How does a binder grip a surface that mixes acidic side chains with greasy ones? Carboxylates resist leaving water unless they find polar partners, while rings and aliphatic groups favor being covered. The site on bacterial CutA, a cation tolerance protein, presents both kinds, and the binder here is a nanobody. Every structure and binding effect below is inferred by computation, not observed in an experiment.

Target sequence: MEDQAIVVLVTAPDMETGREIGRILVEKKLAACANVISPVNSLFTWEGKINDEQEVLLIIKSRLSIFQDRLLPAILELHPYQVPEVLALPVLVGNPAYLEWIAESTAGEL

Starting nanobody: QVQLVESGGGLVQAGGSLRLSCAASGFTVSGKPSHWYRQAPGKEREWVAAIYKSDTTTHYADSVKGRFTISRDNAKNTVYLQMNSLKPEDTAVYYCNVWVNKNPFPAPLYWGQGTQVTVSS

Computed backbone of the complex, before any changes:
Amino acid sequence: MEDQAIVVLVTAPDMETGREIGRILVEKKLAACANVISPVNSLFTWEGKINDEQEVLLIIKSRLSIFQDRLLPAILELHPYQVPEVLALPVLVGNPAYLEWIAESTAGEL
Amino acid sequence: QVQLVESGGGLVQAGGSLRLSCAASGFTVSGKPSHWYRQAPGKEREWVAAIYKSDTTTHYADSVKGRFTISRDNAKNTVYLQMNSLKPEDTAVYYCNVWVNKNPFPAPLYWGQGTQVTVSS
């Protein structure tokens, strides 16, 4: 499996929850970094109605090789939503030193 | 009616122990992320401990690690905070909260009214 750097997008209900999730993922070396961005307005249809909710967005930097077996299950465990938004995007290119740092920061304790 | 009620607070000497309870009615606590917070007079509210969807996934503030234990009794529909080796700086009103997850979108966060803990030297 290629050790592809990824960015994982996760919405959370508030800043406190977003910071909590981000902190735990970094402490467990499941993420190198988590940005928490507020405010985010989430617009969607549910049960025939347009909903408009304020949330926060996490931008999580990690590796593809640990996503399915470690990172995703950890996010799902911590997250208050039953079906949280968790989307992984590949990093096509980046600053090589930063990409190396992502790999080093998530390579620890197996 | 949905309600969270904290209890078990009181006055205790330093080095002592207390167990706080957060009893829910109108919904179940099983599988729902729950937290304890505290607020001392003139201070901002401070996160203390969390229990997540599994009964065994827990997380603690550095100031309470090794002294406090969060747990959940699903049969009693109650979240607990066992506080050991109490210090005067643990004096605060303690609050619990529970996320009541619903599909697909954010569940309400319910808060209790708080219970006072006072630790004397």

Numbering runs sequentially along each chain, without an antibody scheme. Initially, the binder's CDR2 loop meets the target around helix residue E77, while CDR3 reaches strand residues including F44, W46 and E53. Each design changes the template, meaning the best binder so far, and is compared with it.

## Design 1

What is the effect on binding of T to S at position 28 and N to D at position 101?

Prediction: Neutral, so the template stays. In CDR1, neither residue at 28 has a lasting target contact. In CDR3, N101 only grazes the target's P80, Y81 and Q82, while D101 rests against Q82 without forming a salt bridge.

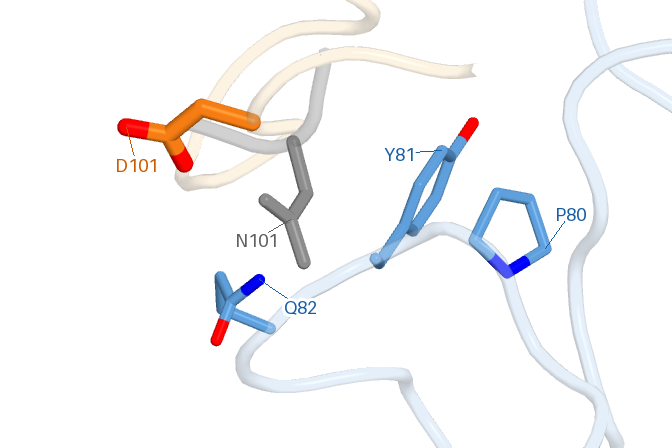
N to D at position 101 near target P80, Y81 and Q82, with the old side chain gray, the new one orange and the target blue. Here and below, any dashes link polar atoms that lie close in one sampled model; the text goes by what most predictions agree on, which may be fewer bonds.

## Design 2

What happens to binding with A to R at position 50 and N to A at position 101?

Prediction: It probably deteriorates sharply, and both changes are dropped. No reliable binding arrangement emerges. A50 in CDR2 only brushes target E20, so arginine might offer a complementary charge yet be too bulky to fit. The loss of N101 could also contribute.

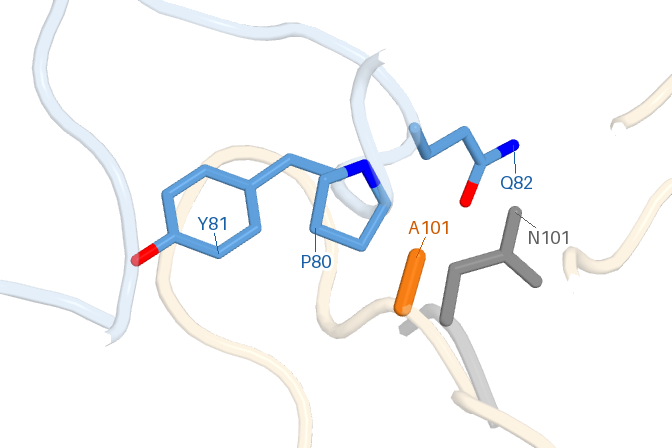
N to A at position 101, beside target P80, Y81 and Q82.

## Design 3

Is the binder improved by K to Q at position 53 and F to Y at position 105?

Prediction: It appears not; binding worsens greatly, and the template stands. In the template, K53 hydrogen-bonds to the target backbone at L76, H79 and Y81, and F105 lies against target S42, F44 and E55. Shorter, uncharged glutamine may fail to serve those backbone groups, or tyrosine's hydroxyl may crowd the strands. The model cannot place this design reliably, leaving the cause open.

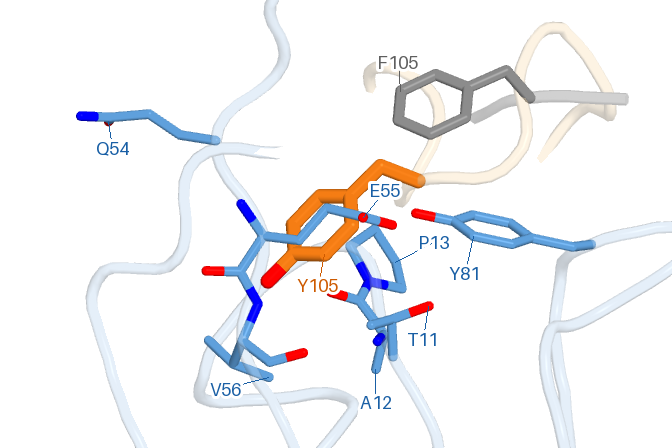
F to Y at position 105, overlaid on the template's pose near target T11, P13, E55 and Y81.

## Design 4

Do P to A at position 104 and F to H at position 105 leave binding unchanged?

Prediction: No, binding goes down, and neither is kept. P104 covers target W46, whereas alanine touches V83 instead. H105 still meets target F44 and hydrogen-bonds to E55, but loses phenylalanine's contact with S42. The new bond may not repay the reduced nonpolar coverage.

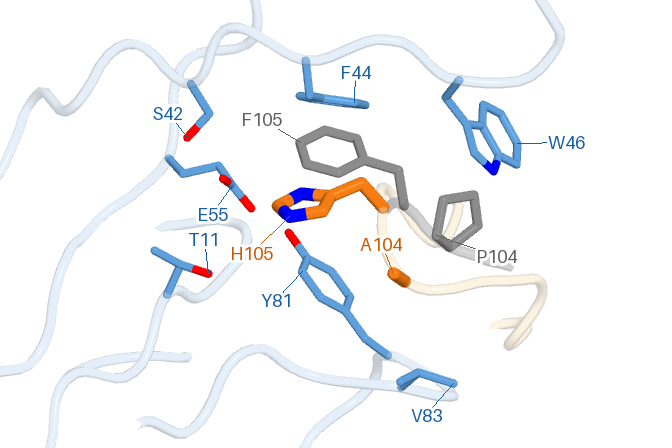
F to H at position 105 and P to A at position 104, among target F44, W46, E55 and V83.

## Design 5

How do K to R at position 32 and T to N at position 57 affect binding?

Prediction: Very negatively, so the template is retained. K32 has no persistent target partner, while T57 touches and hydrogen-bonds to target E77. The changed binder finds no dependable placement, and the contacts do not explain why such mild substitutions cost so much.

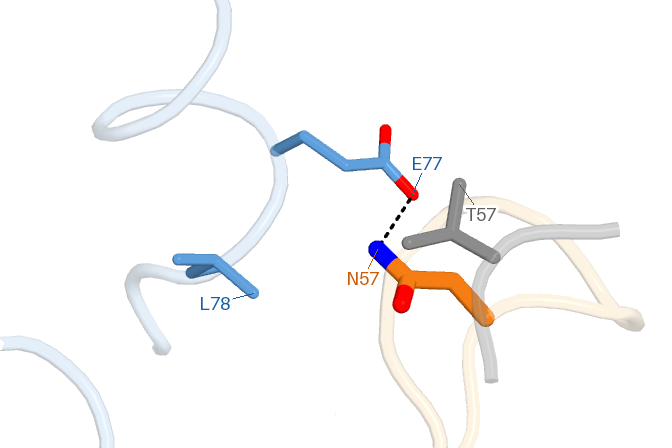
T to N at position 57, near target E77 and L78.

## Design 6

What happens to binding with A to G at position 50, T to P at position 57 and P to G at position 104?

Prediction: It probably deteriorates severely, and all are discarded. The modelled placement is again uncertain. Proline lacks the hydroxyl that T57 can offer target E77, and glycine removes the ring that P104 lays on W46. The glycines may also loosen the binder, but the effects cannot be separated.

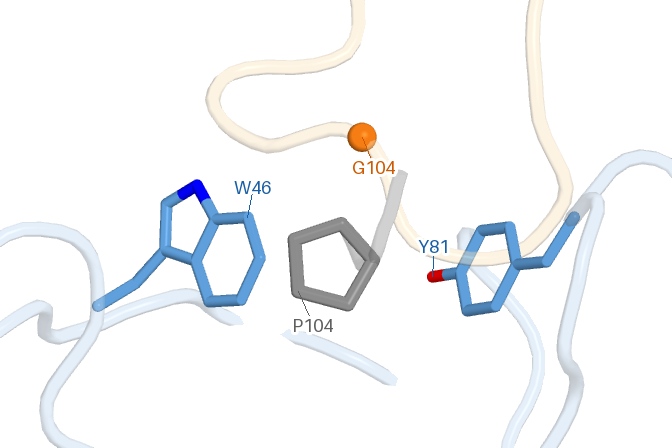
P to G at position 104, superimposed on the template's pose beside target W46 and Y81.

## Design 7

Do P to I at position 33 and N to P at position 101 improve the binder?

Prediction: It appears so, and this becomes the template. P33 touches only target P80, while isoleucine also reaches L78 and H79. P101 settles against target Q82, and binder P104 gains a backbone hydrogen bond with V83, although binder H59 loses its bond to E27. Broader nonpolar coverage and a stiffer CDR3 are both plausible explanations.

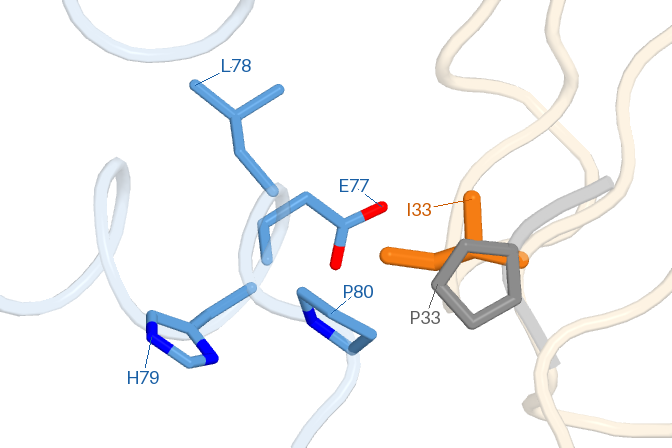
P to I at position 33, beside target E77, L78, H79 and P80.

## Design 8

Is binding unchanged by D to P at position 55 and P to R at position 106?

Prediction: No, it goes up, and both changes enter the template. Position 55 holds no steady contact either way. P106 has none in the outgoing template, but arginine forms salt bridges with target E53 and E55 while lying along F44 and Y81. A long side chain with a positive tip suits this mixed patch and likely explains the gain, though it is not tested alone. Binder N103 and F105 also gain contact with target W46.

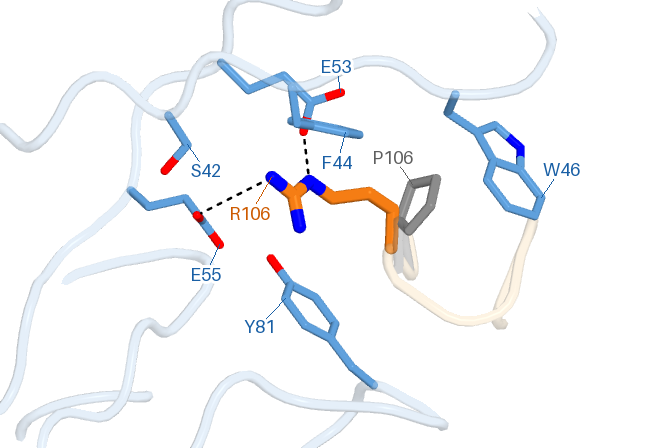
P to R at position 106, among target F44, E53, E55 and Y81.

## Design 9

What is the effect of K to Q at position 32, K to R at position 102 and A to S at position 107?

Prediction: Neutral; the template stays. Position 32 remains without a partner. R102 forms a salt bridge with target E53, which lysine hardly reaches, and S107 trades alanine's packing on P80 and Y81 for a hydrogen bond to P80's backbone. Lost contacts, binder W99 with target D14 and binder P104 with target V83, may offset these additions.

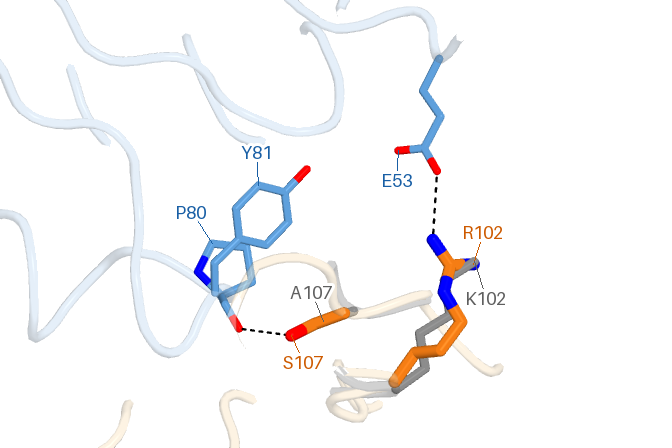
A to S at position 107 and K to R at position 102, with target E53, P80 and Y81.

## Design 10

What happens to binding with T to S at position 56, T to N at position 57 and K to R at position 102?

Prediction: It probably stays level, and nothing carries forward. Position 56 makes no stable contact, and R102 again pairs with target E53. N57 preserves threonine's packing and hydrogen bond with target E77, so asparagine is tolerated in this template, and design 5 cannot simply be blamed on it.

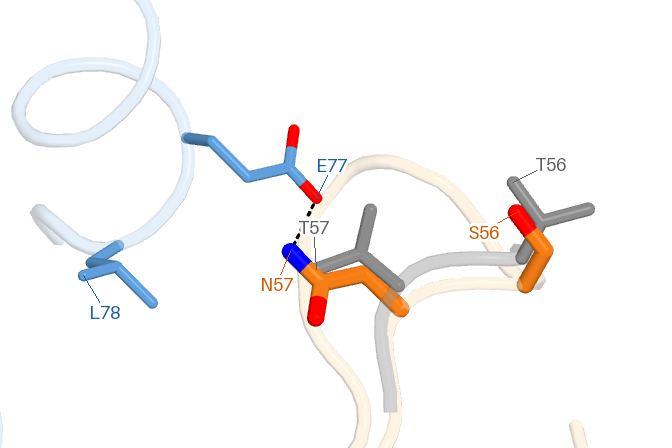
T to N at position 57 and T to S at position 56, near target E77 and L78.

## Design 11

Is the binder improved by Y to L at position 52 and R to F at position 106?

Prediction: It appears not; binding worsens markedly, and the template stands. Leucine still touches target E77 and L78 but loses tyrosine's hydrogen bond to E20, as does binder H35. F106 lies against target E53 and E55 without arginine's salt bridges. Both changes probably leave acids short of polar partners.

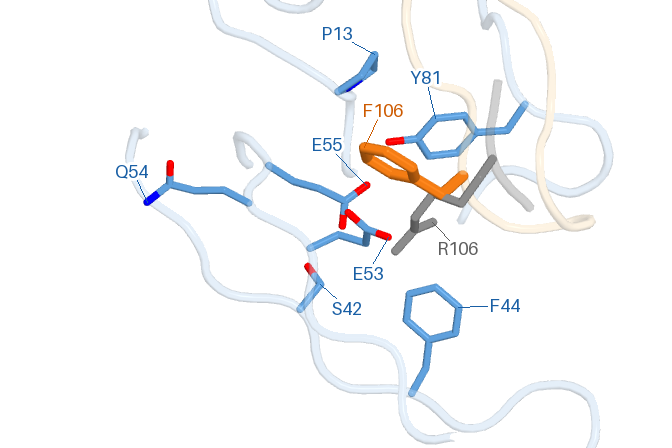
R to F at position 106, near target P13, F44, E53, E55 and Y81.

## Design 12

Do K to R at position 102, A to S at position 107 and P to E at position 108 leave binding unchanged?

Prediction: No, it rises, making this the template. R102 bridges to target E53, and S107 now bonds to P80's backbone while retaining the packing on P80 and Y81. Position 108 has no steady contact before or after. Design 9 shares the first two changes without benefit, so E108, or keeping K32, may matter indirectly; the contacts do not settle it.

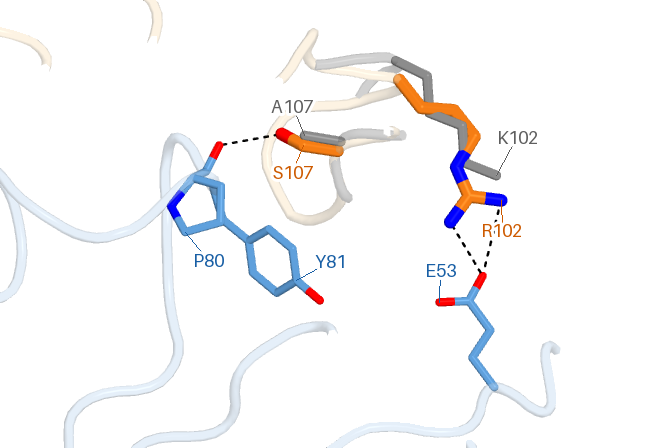
A to S at position 107 and K to R at position 102, beside target E53, P80 and Y81.

## Design 13

How do S to G at position 54 and P to S at position 104 affect binding?

Prediction: The effect is neutral, so the template is retained. Position 54 bonds to target E77 through its backbone, which glycine preserves. S104 gives up contact with target W46 and a backbone bond to Q82 but keeps the one to V83, suggesting that proline is dispensable here.

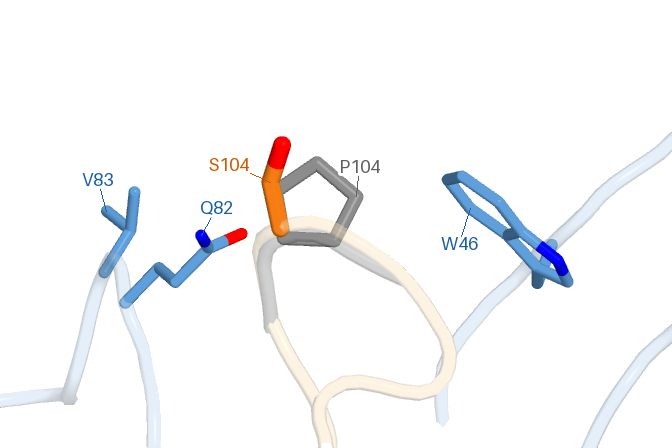
P to S at position 104, near target W46, Q82 and V83.

## Design 14

What happens to binding with Y to G at position 52, R to G at position 102 and P to Y at position 104?

Prediction: It probably deteriorates greatly, and none is kept. G52 abandons target E20 and I24 and scarcely reaches E77 and L78. G102 loses the salt bridge to target E53, and binder R106 loses its bridge to E55. Y104 keeps proline's contacts and adds packing on target Q82 and V83, apparently too little to compensate.

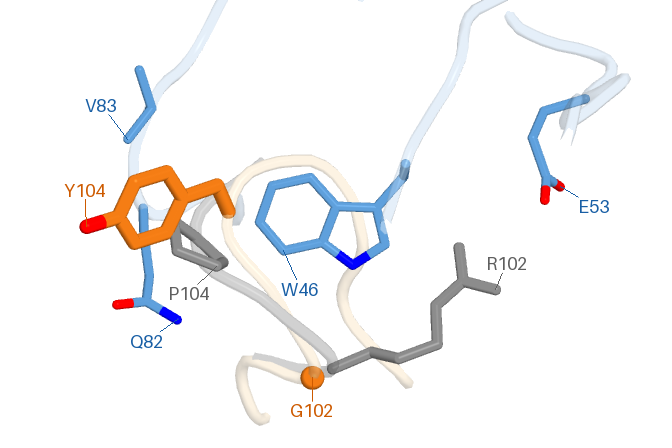
P to Y at position 104 and R to G at position 102, with target W46, E53, Q82 and V83.

## Design 15

Is the binder improved by I to V at position 33 and P to D at position 55?

Prediction: It appears not; little changes, and the template stays. Valine keeps target P80 but no longer reaches L78 or H79. Position 55 still has no partner, while binder S54 regains a hydrogen bond to target E77. Isoleucine's extra reach therefore seems optional in this setting.

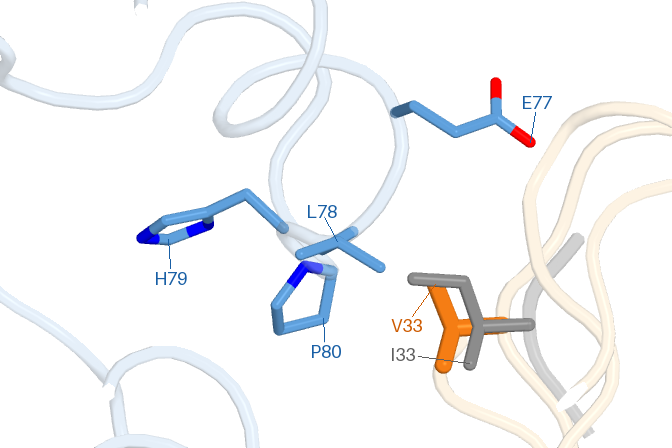
I to V at position 33, beside target E77, L78, H79 and P80.

## Design 16

Is binding unchanged by R to V at position 106 and S to Y at position 107?

Prediction: No, it falls steeply, and both are dropped. Valine keeps contact with target F44 but loses Y81 and the salt bridges to E53 and E55. Y107 touches target P13 and Y81 but forfeits serine's bond to P80. As in design 11, added nonpolar surface does not seem to replace the polar pairing.

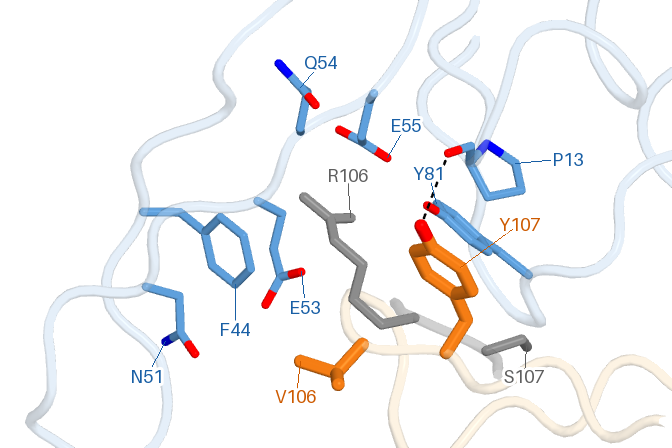
R to V at position 106 and S to Y at position 107, near target P13, F44, E53, E55 and Y81.

## What the target favors

Design 12 is the best overall. It combines the changes from designs 7, 8 and 12, has a confidently modelled interface and is predicted to bind far better than the start.

Final nanobody: QVQLVESGGGLVQAGGSLRLSCAASGFTVSGKISHWYRQAPGKEREWVAAIYKSPTTTHYADSVKGRFTISRDNAKNTVYLQMNSLKPEDTAVYYCNVWVPRNPFRSELYWGQGTQVTVSS

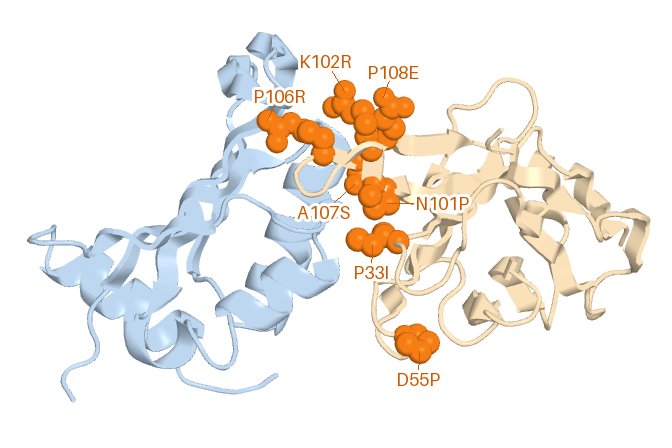
The final complex, with the target pale blue, the binder pale orange and side chains that differ from the start as orange spheres.

The predictions favor a long cationic side chain at binder position 106, pairing with target E53 and E55 while covering F44 and Y81. Arginine at 102 adds a partner for E53, though that does not guarantee a gain. At the target's helices, they favor Y52, whose ring packs while its hydroxyl can serve E20, along with H35 beside E20, K53 against the backbone around H79 and a small polar residue at 57 for E77.

Nonpolar contacts complete the modelled interface: isoleucine or valine at 33 and W99 meet target P80, and F105 meets W46 and V83. Small residues suit 107, while 104 accepts proline or serine, each bonding to target V83 through its backbone.

Avoid stripping the target's acids of polar partners, especially by shrinking Y52 or making position 106 nonpolar, and be wary of replacing A50, K53 or F105. These cautions come from designs with several changes at once, so each remains an inference.